Target, a DUF7344 domain-containing protein from Haloarcula: MNQHEQPAKTPQLSSEQLDTLLRALAAEPRRMIYTYLAEHDSATIAELTDVVVGWTKARGRATDACNWDETRTALHHRHLPVLAAAGIVSYDADQQTATLVSLPPSTAEVLATILELDGETDHGD

Starting nanobody (VHH): QLQLVESGGGLVQAGGSMRLSCAASRNVTDYIMGWHRQAPGKQRELVAKILHGYTLYADSVKGRFTISRDNTKNTVYLQMNSLKVEDTAVYYCAAFDYKTKELYWGQGTQVTVSS

Computed backbone of the complex, before any changes:
């Protein structure tokens, strides 16, 4: 049963492309945004801010202060632009709407893998 | 209005496995669902939480416990493997609506791990 001339070598990304995806998902807010958009396809920045703030508060730690306005500002100026530059989302700042970009299957598989590894290695500090 | 009902608790030997279920009275797809636990004399602590496919675990259970959900059944699960005596607690299901800031709790289910 060794007729598999083409092993299922899933990743077809260059080292540069992989680095880009790793950097894009290096921050928890961006992982939350991607995961939310994978389910909903699009969302306003207000919706995404609600999700990020809500996730932080759902930890139950009082020292994790999370300001809605500061979070929205960070999403607008940093997180959504970073995801857009990586080709993962399309962010329309005038409509305040982010939409998931249709990704090649190899890219989507890498993103899913990165999210799985993050969940296994989170230390809760 | 949202009701959460836990089940699946009981007595288990250390090293064993157990699966908890939390049935919600309506759709919870856009709720942050979680499991918390409270041991006697201790504060309630987060065990795991999930929103869609994104999960987070307390350090004390990472690698041993898995949270999952089935939105078609409005049910959230906690698979607990390699159980230890210190996992003994009442386990509570929680649902957090991040839009309204409302937090809902179940009644709890007892998990007892014997050595």
């Amino acid at each position: 049963m060794n007729q598999h001339e083409q092993p299922a070598k899933t990743p077809q990304l260059s080292s540069e492309q992989l680095d880009t995806l790793l950097r894009a998902l290096a921050a928890e807010p961006r992982r939350m945004i991607y995961t939310y958009l994978a389910e909903h396809d699009s969302a306003t920045i207000a919706e995404l801010t609600d999700v990020v703030v809500g996730w932080t508060k759902a930890r139950g730690r009082a020292t994790d202060a999370c300001n809605w306005d500061e979070t929205r500002t960070a999403l607008h100026h940093r997180h959504l632009p970073v995801l857009a530059a990586a080709g993962i989302v399309s962010y329309d700042a005038d409509q305040q709407t982010a939409t998931l970009v249709s990704l090649p299957p190899s890219t989507a598989e890498v993103l899913a893998t990165i999210l799985e590894l993050d969940g296994e290695t989170d230390h809760g500090d | 209005q949202l009701q959460l009902v836990e089940s699946g608790g009981g007595l288990v030997q250390a090293g064993g496995s157990m699966r908890l279920s939390c049935a919600a009275s309506r759709n919870v797809t856009d709720y942050i669902m979680g499991w918390h636990r409270q041991a006697p004399g201790k504060q309630r602590e987060l065990v795991a939480k999930i929103l869609h496919g994104y999960t987070l675990y307390a350090d004390s259970v990472k690698g041993r416990f898995t949270i999952s959900r089935d939105n078609t059944k409005n049910t959230v699960y906690l698979q607990m493997n390699s159980l230890k005596v210190e996992d003994t607690a009442v386990y509570y299901c929680a649902a957090f609506d991040y839009k309204t800031k409302e937090l809902y709790w179940g009644q709890g289910t007892q998990v007892t791990v014997s050595s």

The site was a mostly helical surface around the target's Trp55. Next to it in sequence lay the small residues Gly54 and Ala58, with Asp50, Val51 and Arg59 nearby, while the stretch from Glu28 to His40 supplied a mix of charged and hydrophobic side chains. All three of the nanobody's CDR loops reached this surface.

Numbering is sequential along each chain and follows no antibody scheme. All structures and binding outcomes here were computed, not measured. Each variant was made from the best design so far, called the parent, and compared with it.

## Variant 1: Y98N

Predicted binding was far weaker with Y98N. In the parent, Tyr98 of CDR3 lay against the target's Asp50 and Val51, whereas the variant could not be placed on the target with confidence. Asparagine is shorter and more polar, and probably could not cover the surface that the ring had covered.

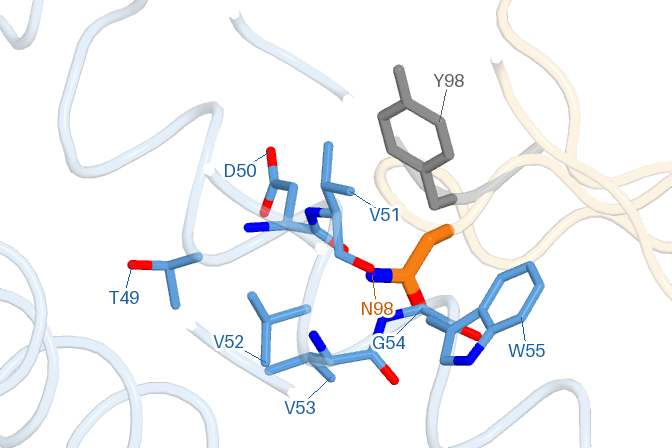
Y98N laid onto the parent's pose, with the old side chain in gray, the new one in orange, and target residues including Asp50 and Val51 in blue. These views use one predicted model apiece and draw its polar contacts as dashes; some don't hold up in repeat predictions, and the text doesn't count them.

## Variant 2: Y54L

Y54L, in CDR2, was predicted to be very harmful. The binder's Tyr54 had hydrogen-bonded to the target's Glu28 and Arg31 while resting against both, and against Met32, Thr35 and Trp55. No reliable pose emerged with leucine, which is hydrophobic but has neither a flat ring nor a hydroxyl. Either loss could have mattered in this partly polar pocket.

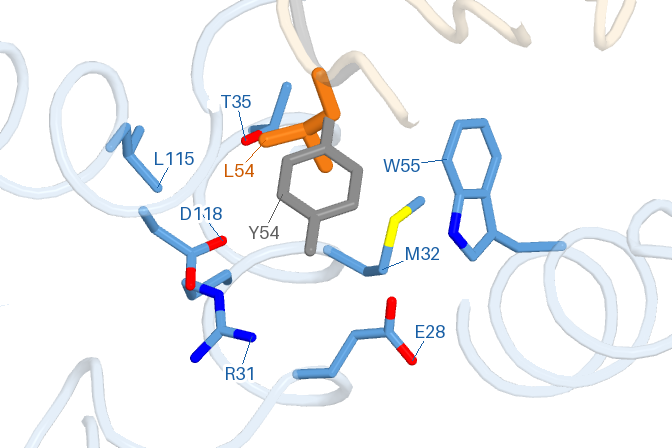
Y54L overlaid on the parent's pose, among target residues including Glu28, Arg31, Met32 and Trp55.

## Variant 3: F96Y

The modelled interface improved with F96Y. Phe96 in CDR3 had touched only the target's Gly54, and tyrosine reached Ala58 as well. Elsewhere, framework Leu46 came against the target's Arg59, and the binder's His52 lost contact with the target's Tyr36. Glycine and alanine leave room for a ring to lie close to a helix, and the longer side chain may have covered that patch more fully. F96Y was carried forward.

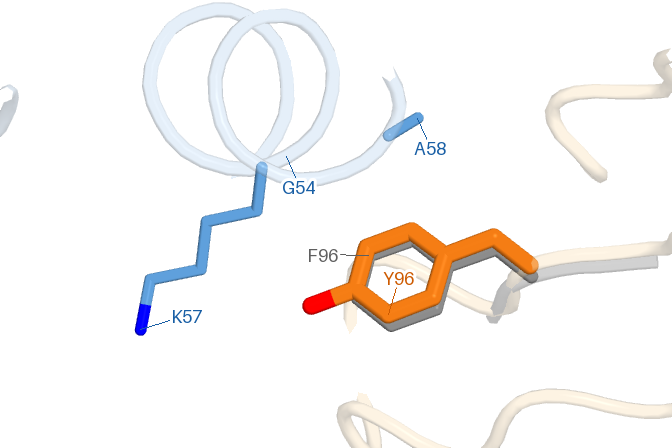
F96Y beside the target's Gly54, Lys57 and Ala58.

## Variant 4: Y54W

With Y54W, predicted affinity was lower. In the new parent, Tyr54 hydrogen-bonded to the target's Arg31 and Asp118. Tryptophan bonded to Thr35 instead, and although it still touched Arg31, Trp55 and Asp118, it lost Glu28, Met32 and Leu115. A larger ring apparently could not reproduce tyrosine's fit.

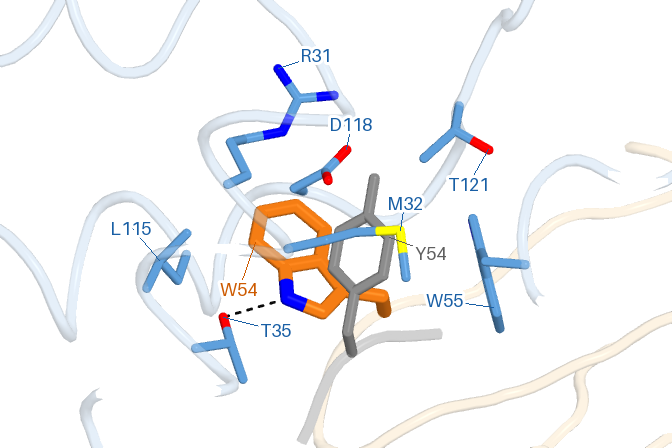
Y54W with the target's Arg31, Thr35, Trp55, Asp118 and their neighbours.

## Variant 5: K49W

K49W was predicted to weaken binding greatly. Lys49 in CDR2 had lain along the target's Trp55 and Ala58 and hydrogen-bonded to the Trp55 backbone, despite the nearby positive charge of Arg59. Tryptophan removed that charge conflict but left no convincing binding pose. A slender, flexible hydrogen-bond donor seems to have suited this space better than a bulky ring.

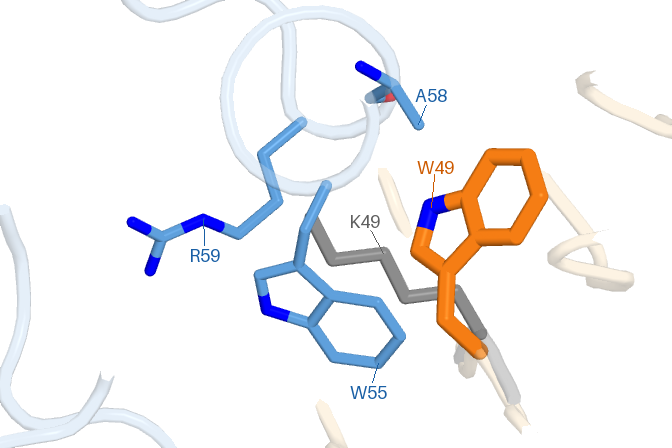
K49W next to the target's Trp55, Ala58 and Arg59.

## Variant 6: T55H

T55H left predicted binding about the same. The binder's Thr55, in CDR2, only grazed the target's Trp55 and Gly119. Histidine also brushed Asp118 and Glu120 but formed nothing substantial, as might be expected at the rim of an interface. The parent kept threonine.

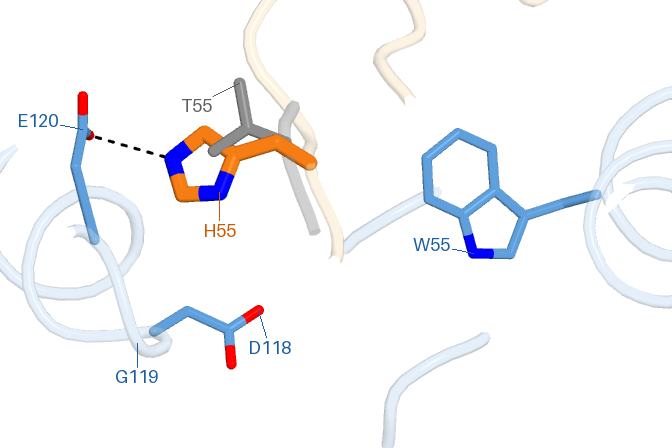
T55H near the target's Trp55, Asp118, Gly119 and Glu120.

## Variant 7: D30N

The CDR1 mutation D30N was predicted to be harmless, though no real gain. Asparagine preserved the aspartate's hydrogen bond to the target's His40, suggesting that this contact did not need a negative charge. The binder's His52 also picked up contact with the target's Tyr36 and a hydrogen bond to His40, without shifting the outcome. The mutation was not kept.

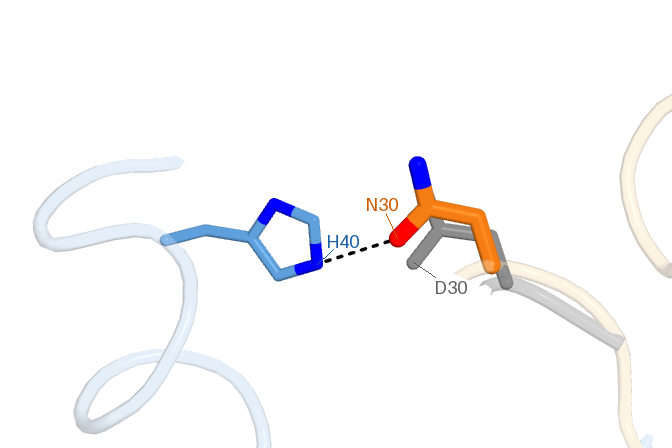
D30N and the target's His40.

## Variant 8: I32M/K49E/H52N

The modelled interface deteriorated sharply with I32M/K49E/H52N, and no dependable pose remained. In the parent, Ile32 of CDR1 sat on the target's Gly54, Trp55 and Ala58, Lys49 bonded to the Trp55 backbone, and His52 touched the target's Glu39. Glutamate might look like a partner for the target's Arg59, but it cannot donate a hydrogen bond as lysine does. That is only one possible cause, since the three mutations came together.

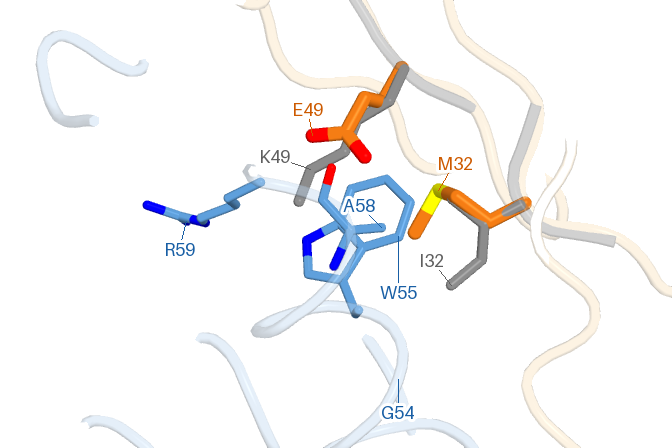
K49E and I32M laid onto the parent's pose, with the target's Gly54, Trp55, Ala58 and Arg59.

## Variant 9: I32M/Y54H/L56K

Predicted binding was weaker for I32M/Y54H/L56K. Met32 kept the isoleucine's contacts and added the target's Val51. His54 hydrogen-bonded to the target's Glu28 and Asp118 but lost Arg31, Thr35 and Leu115. In CDR2, Lys56 gave up leucine's contact with the target's Asp122 and put a positive charge near Arg59, while the binder's Lys62 gained contact with the target's His123. The smaller ring and the charge repulsion were both plausible costs, though neither was isolated.

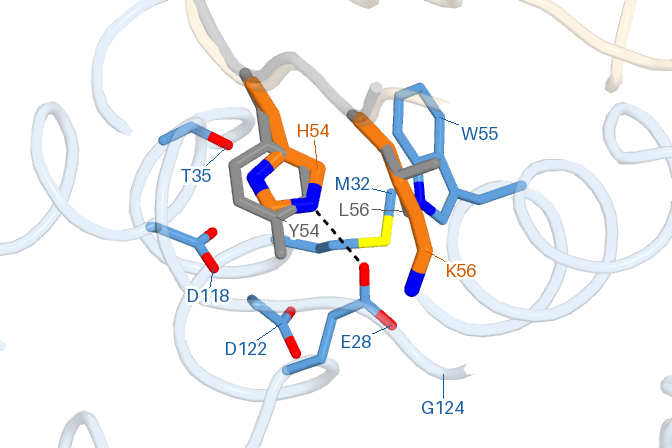
Y54H and L56K among target residues including Glu28, Trp55, Asp118 and Asp122.

## Variant 10: L103F

L103F was predicted to strengthen binding. Leu103 in CDR3 had made no consistent contact with the target, whereas phenylalanine reached Ala58. The ring probably extended the hydrophobic cover that the binder's Ile32 and Tyr96 already gave that residue. This variant became the parent, carrying F96Y/L103F.

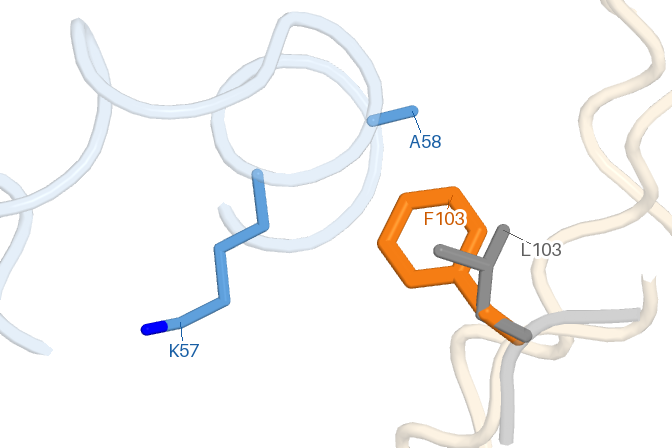
L103F beside the target's Lys57 and Ala58.

## Variant 11: H52F

Predicted affinity was far lower when H52F was made in this parent. His52 in CDR2 had rested against the target's Glu39, and the variant had no trustworthy pose from which to read new contacts. Phenylalanine removes histidine's polar ring nitrogens, but the modest contact in the parent did not explain so large a drop.

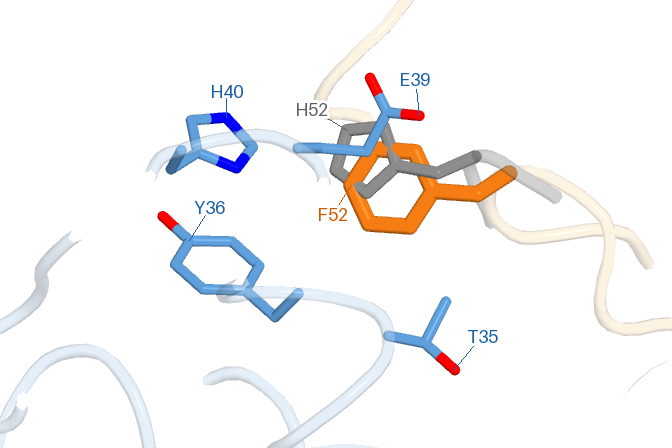
H52F with the target's Thr35, Tyr36, Glu39 and His40.

## Variant 12: Y54K

Y54K was predicted to be harmful. Lysine formed salt bridges with the target's Glu28 and Asp118 and still touched Met32 and Trp55, and the binder's Thr29 gained contact with the target's Glu39. However, the hydrogen bond to Arg31 gave way to two neighbouring positive charges, and packing against Thr35 and Leu115 disappeared. The salt bridges apparently could not make up for these changes in a pocket holding both kinds of charge.

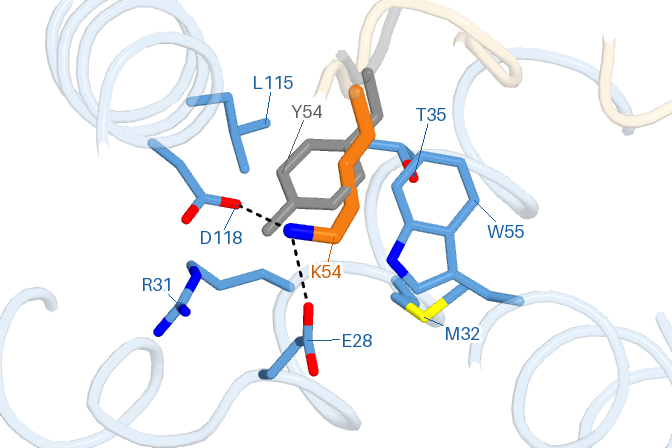
Y54K among target residues including Glu28, Arg31 and Asp118.

## Variant 13: H52Q

With H52Q, predicted binding was much weaker. The parent's His52 had contacted the target's Glu39, but the variant's position on the target was uncertain. Glutamine can both donate and accept hydrogen bonds, so polarity alone seemed insufficient to replace histidine. Again, the contacts did not account for the size of the loss.

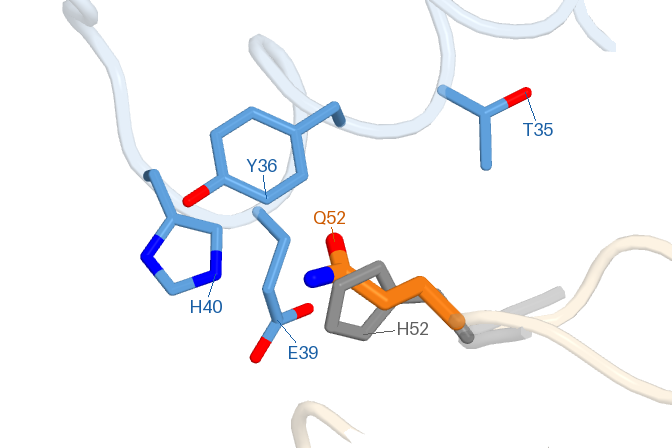
H52Q overlaid on the parent's pose, near the target's Thr35, Tyr36, Glu39 and His40.

## Variant 14: Y96V

Y96V made the modelled interface deteriorate severely. The binder's Tyr96 had by now spanned the target's Gly54, Lys57 and Ala58, and with valine no reliable complex emerged. A short, branched side chain probably could not reach across this patch, consistent with the earlier advantage of tyrosine over phenylalanine.

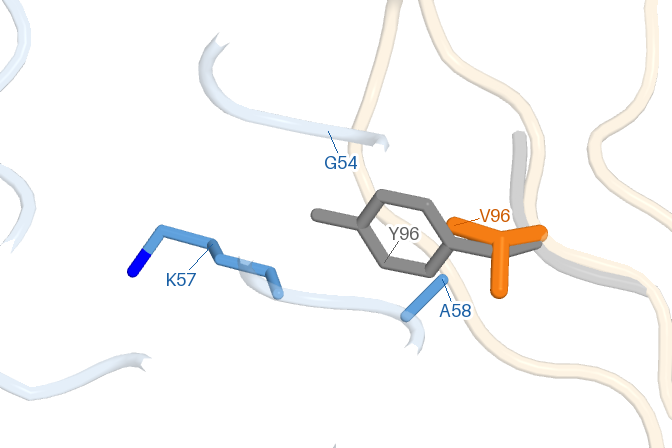
Y96V laid onto the parent's pose, with the target's Gly54, Lys57 and Ala58.

## Variant 15: I32T/Y57R/A58K

The combination I32T/Y57R/A58K gave far lower predicted affinity and no credible pose. The parent's Ile32 had covered the target's Gly54, Trp55 and Ala58. In CDR2, Tyr57 had shared a backbone-to-backbone hydrogen bond with the target's Asp122, which the binder's own Ala58 only skimmed. Threonine may have given too little hydrophobic cover, or the two long, charged side chains may have disturbed CDR2. These effects could not be separated.

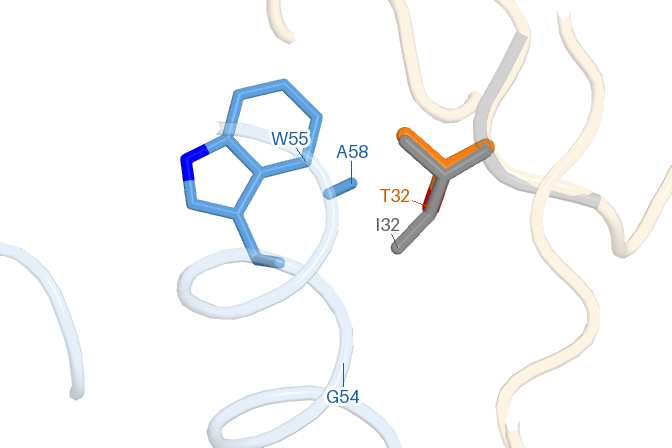
I32T overlaid on the parent's pose, beside the target's Gly54, Trp55 and Ala58.

## Variant 16: Y54F

Y54F was predicted to weaken binding. Removing just the hydroxyl eliminated the hydrogen bonds to the target's Arg31 and Asp118. The ring stayed against Glu28, Met32 and Trp55 but no longer packed with Arg31, Thr35, Leu115 or Asp118. This was the cleanest sign that the hydroxyl mattered, perhaps both for its bonds and for holding the ring in place.

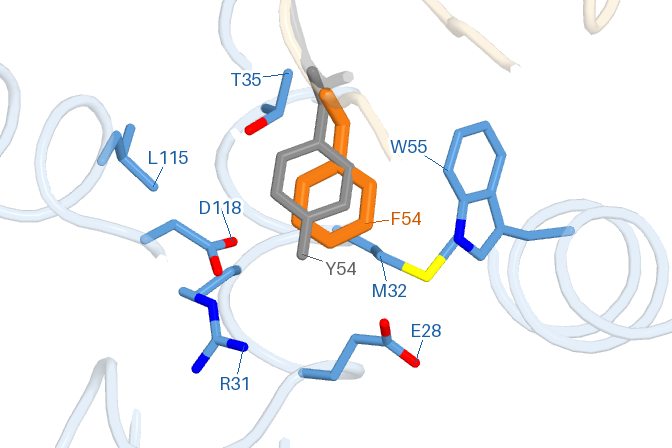
Y54F among target residues including Arg31, Met32, Trp55 and Asp118.

## Variant 17: L56D

Predicted binding was stronger with L56D. Leucine had touched the target's Asp122, whereas aspartate lay against Trp55. The binder's His52 gained a hydrogen bond to the target's His40, and Phe103 reached Gly60, while the binder's Lys49 and Lys62 lost contact with Ala58 and Thr121, respectively. A negative charge may have suited a position where lysine had sat close to the target's Arg59, although the scattered changes left the cause uncertain. L56D joined F96Y/L103F in the parent.

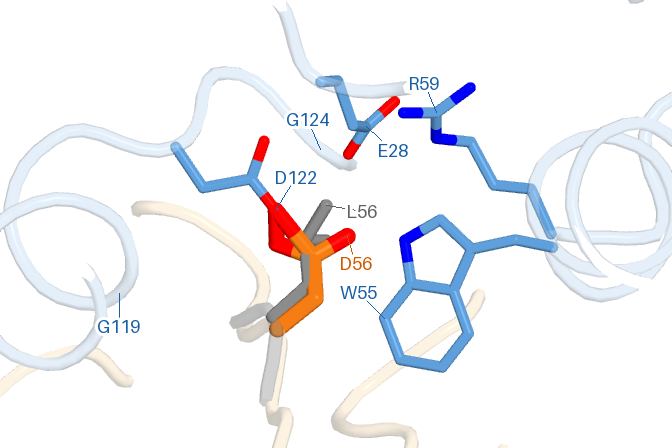
L56D with target residues including Glu28, Trp55, Arg59 and Asp122.

## Variant 18: H52F/G53R/A58G

Together, the CDR2 mutations H52F/G53R/A58G were predicted to be helpful, and all three were kept. Phe52 lost histidine's hydrogen bond to the target's His40 but held on to Tyr36 and Glu39 and added Thr35. The binder's Gly53 had grazed Thr35, while neither Arg53 nor Gly58 made a lasting contact. In CDR3, Tyr98 gained the target's Tyr36, and Lys101 formed a salt bridge with Asp50.

H52F alone had been predicted to be very harmful, so its effect appeared to depend on context. The two accompanying mutations may have reshaped the loop, or L56D, acquired in the meantime, may have made the difference. No single mutation could take the credit.

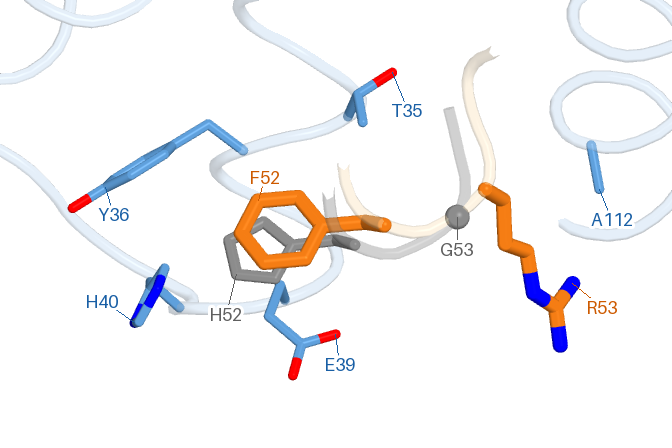
H52F and G53R with target residues including Thr35, Tyr36, Glu39 and His40.

## Variant 19: D30N/K49Y/Y98M

The modelled interface deteriorated greatly with D30N/K49Y/Y98M. Asn30 kept the hydrogen bond to the target's His40. Tyr49 lay against the target's Trp55, Ala58 and Arg59, but bonded to the backbone of Ala58 instead of Trp55. Met98 retained the target's Val51 and lost Tyr36 and Asp50. Elsewhere, the binder's Asp56 gained packing against Arg59, and Phe103 lost Gly60. Since D30N alone had been neutral in an earlier parent, the other two mutations were the likelier causes.

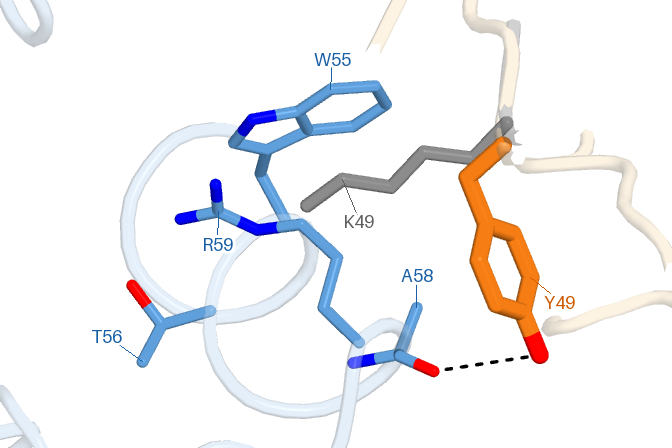
K49Y beside the target's Trp55, Thr56, Ala58 and Arg59.

## The best design and what this target wants

Variant 18 was the best overall, with far stronger predicted binding than the starting nanobody. It carried H52F/G53R/L56D/A58G/F96Y/L103F, and its interface was modelled with confidence.

Final sequence: QLQLVESGGGLVQAGGSMRLSCAASRNVTDYIMGWHRQAPGKQRELVAKILFRYTDYGDSVKGRFTISRDNTKNTVYLQMNSLKVEDTAVYYCAAYDYKTKEFYWGQGTQVTVSS

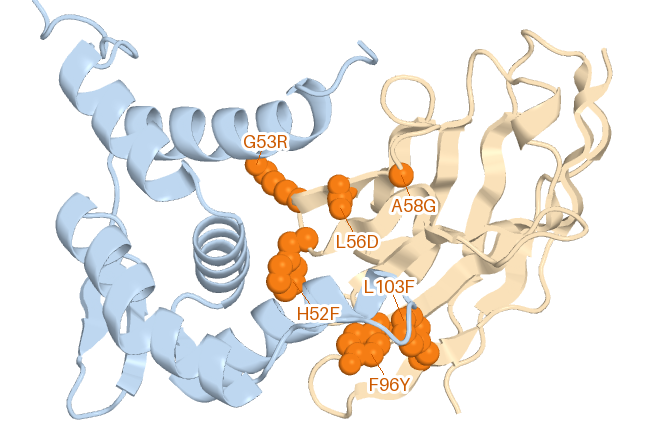
The whole final complex, with the target in pale blue, the binder in pale orange, and side chains that differ from the start as orange spheres.

The predictions favored hydrophobic and aromatic cover over the target's Gly54, Trp55 and Ala58, supplied by the binder's Ile32, Leu51, Tyr96 and Phe103. They also favored a ring at binder position 98, where tyrosine spanned the target's Tyr36, Asp50 and Val51. At binder position 54, tyrosine outperformed every replacement tried, probably because it combined ring packing with hydrogen bonds to the target's Arg31 and Asp118.

Among the polar positions, the predictions favored Lys49, bonded to the target's Trp55 backbone, and Asp56, which in the final model formed a salt bridge with the target's Arg59 despite lying near Glu28. The binder's Lys101 paired with the target's Asp50, and either aspartate or asparagine at position 30 served the target's His40.

The changes to avoid, on these predictions, were removing the rings at binder positions 96 and 98, putting a bulky aromatic in place of Lys49, and giving up Tyr54, even for new salt bridges. Position 52 called for caution, since phenylalanine was favored there only alongside other changes in CDR2.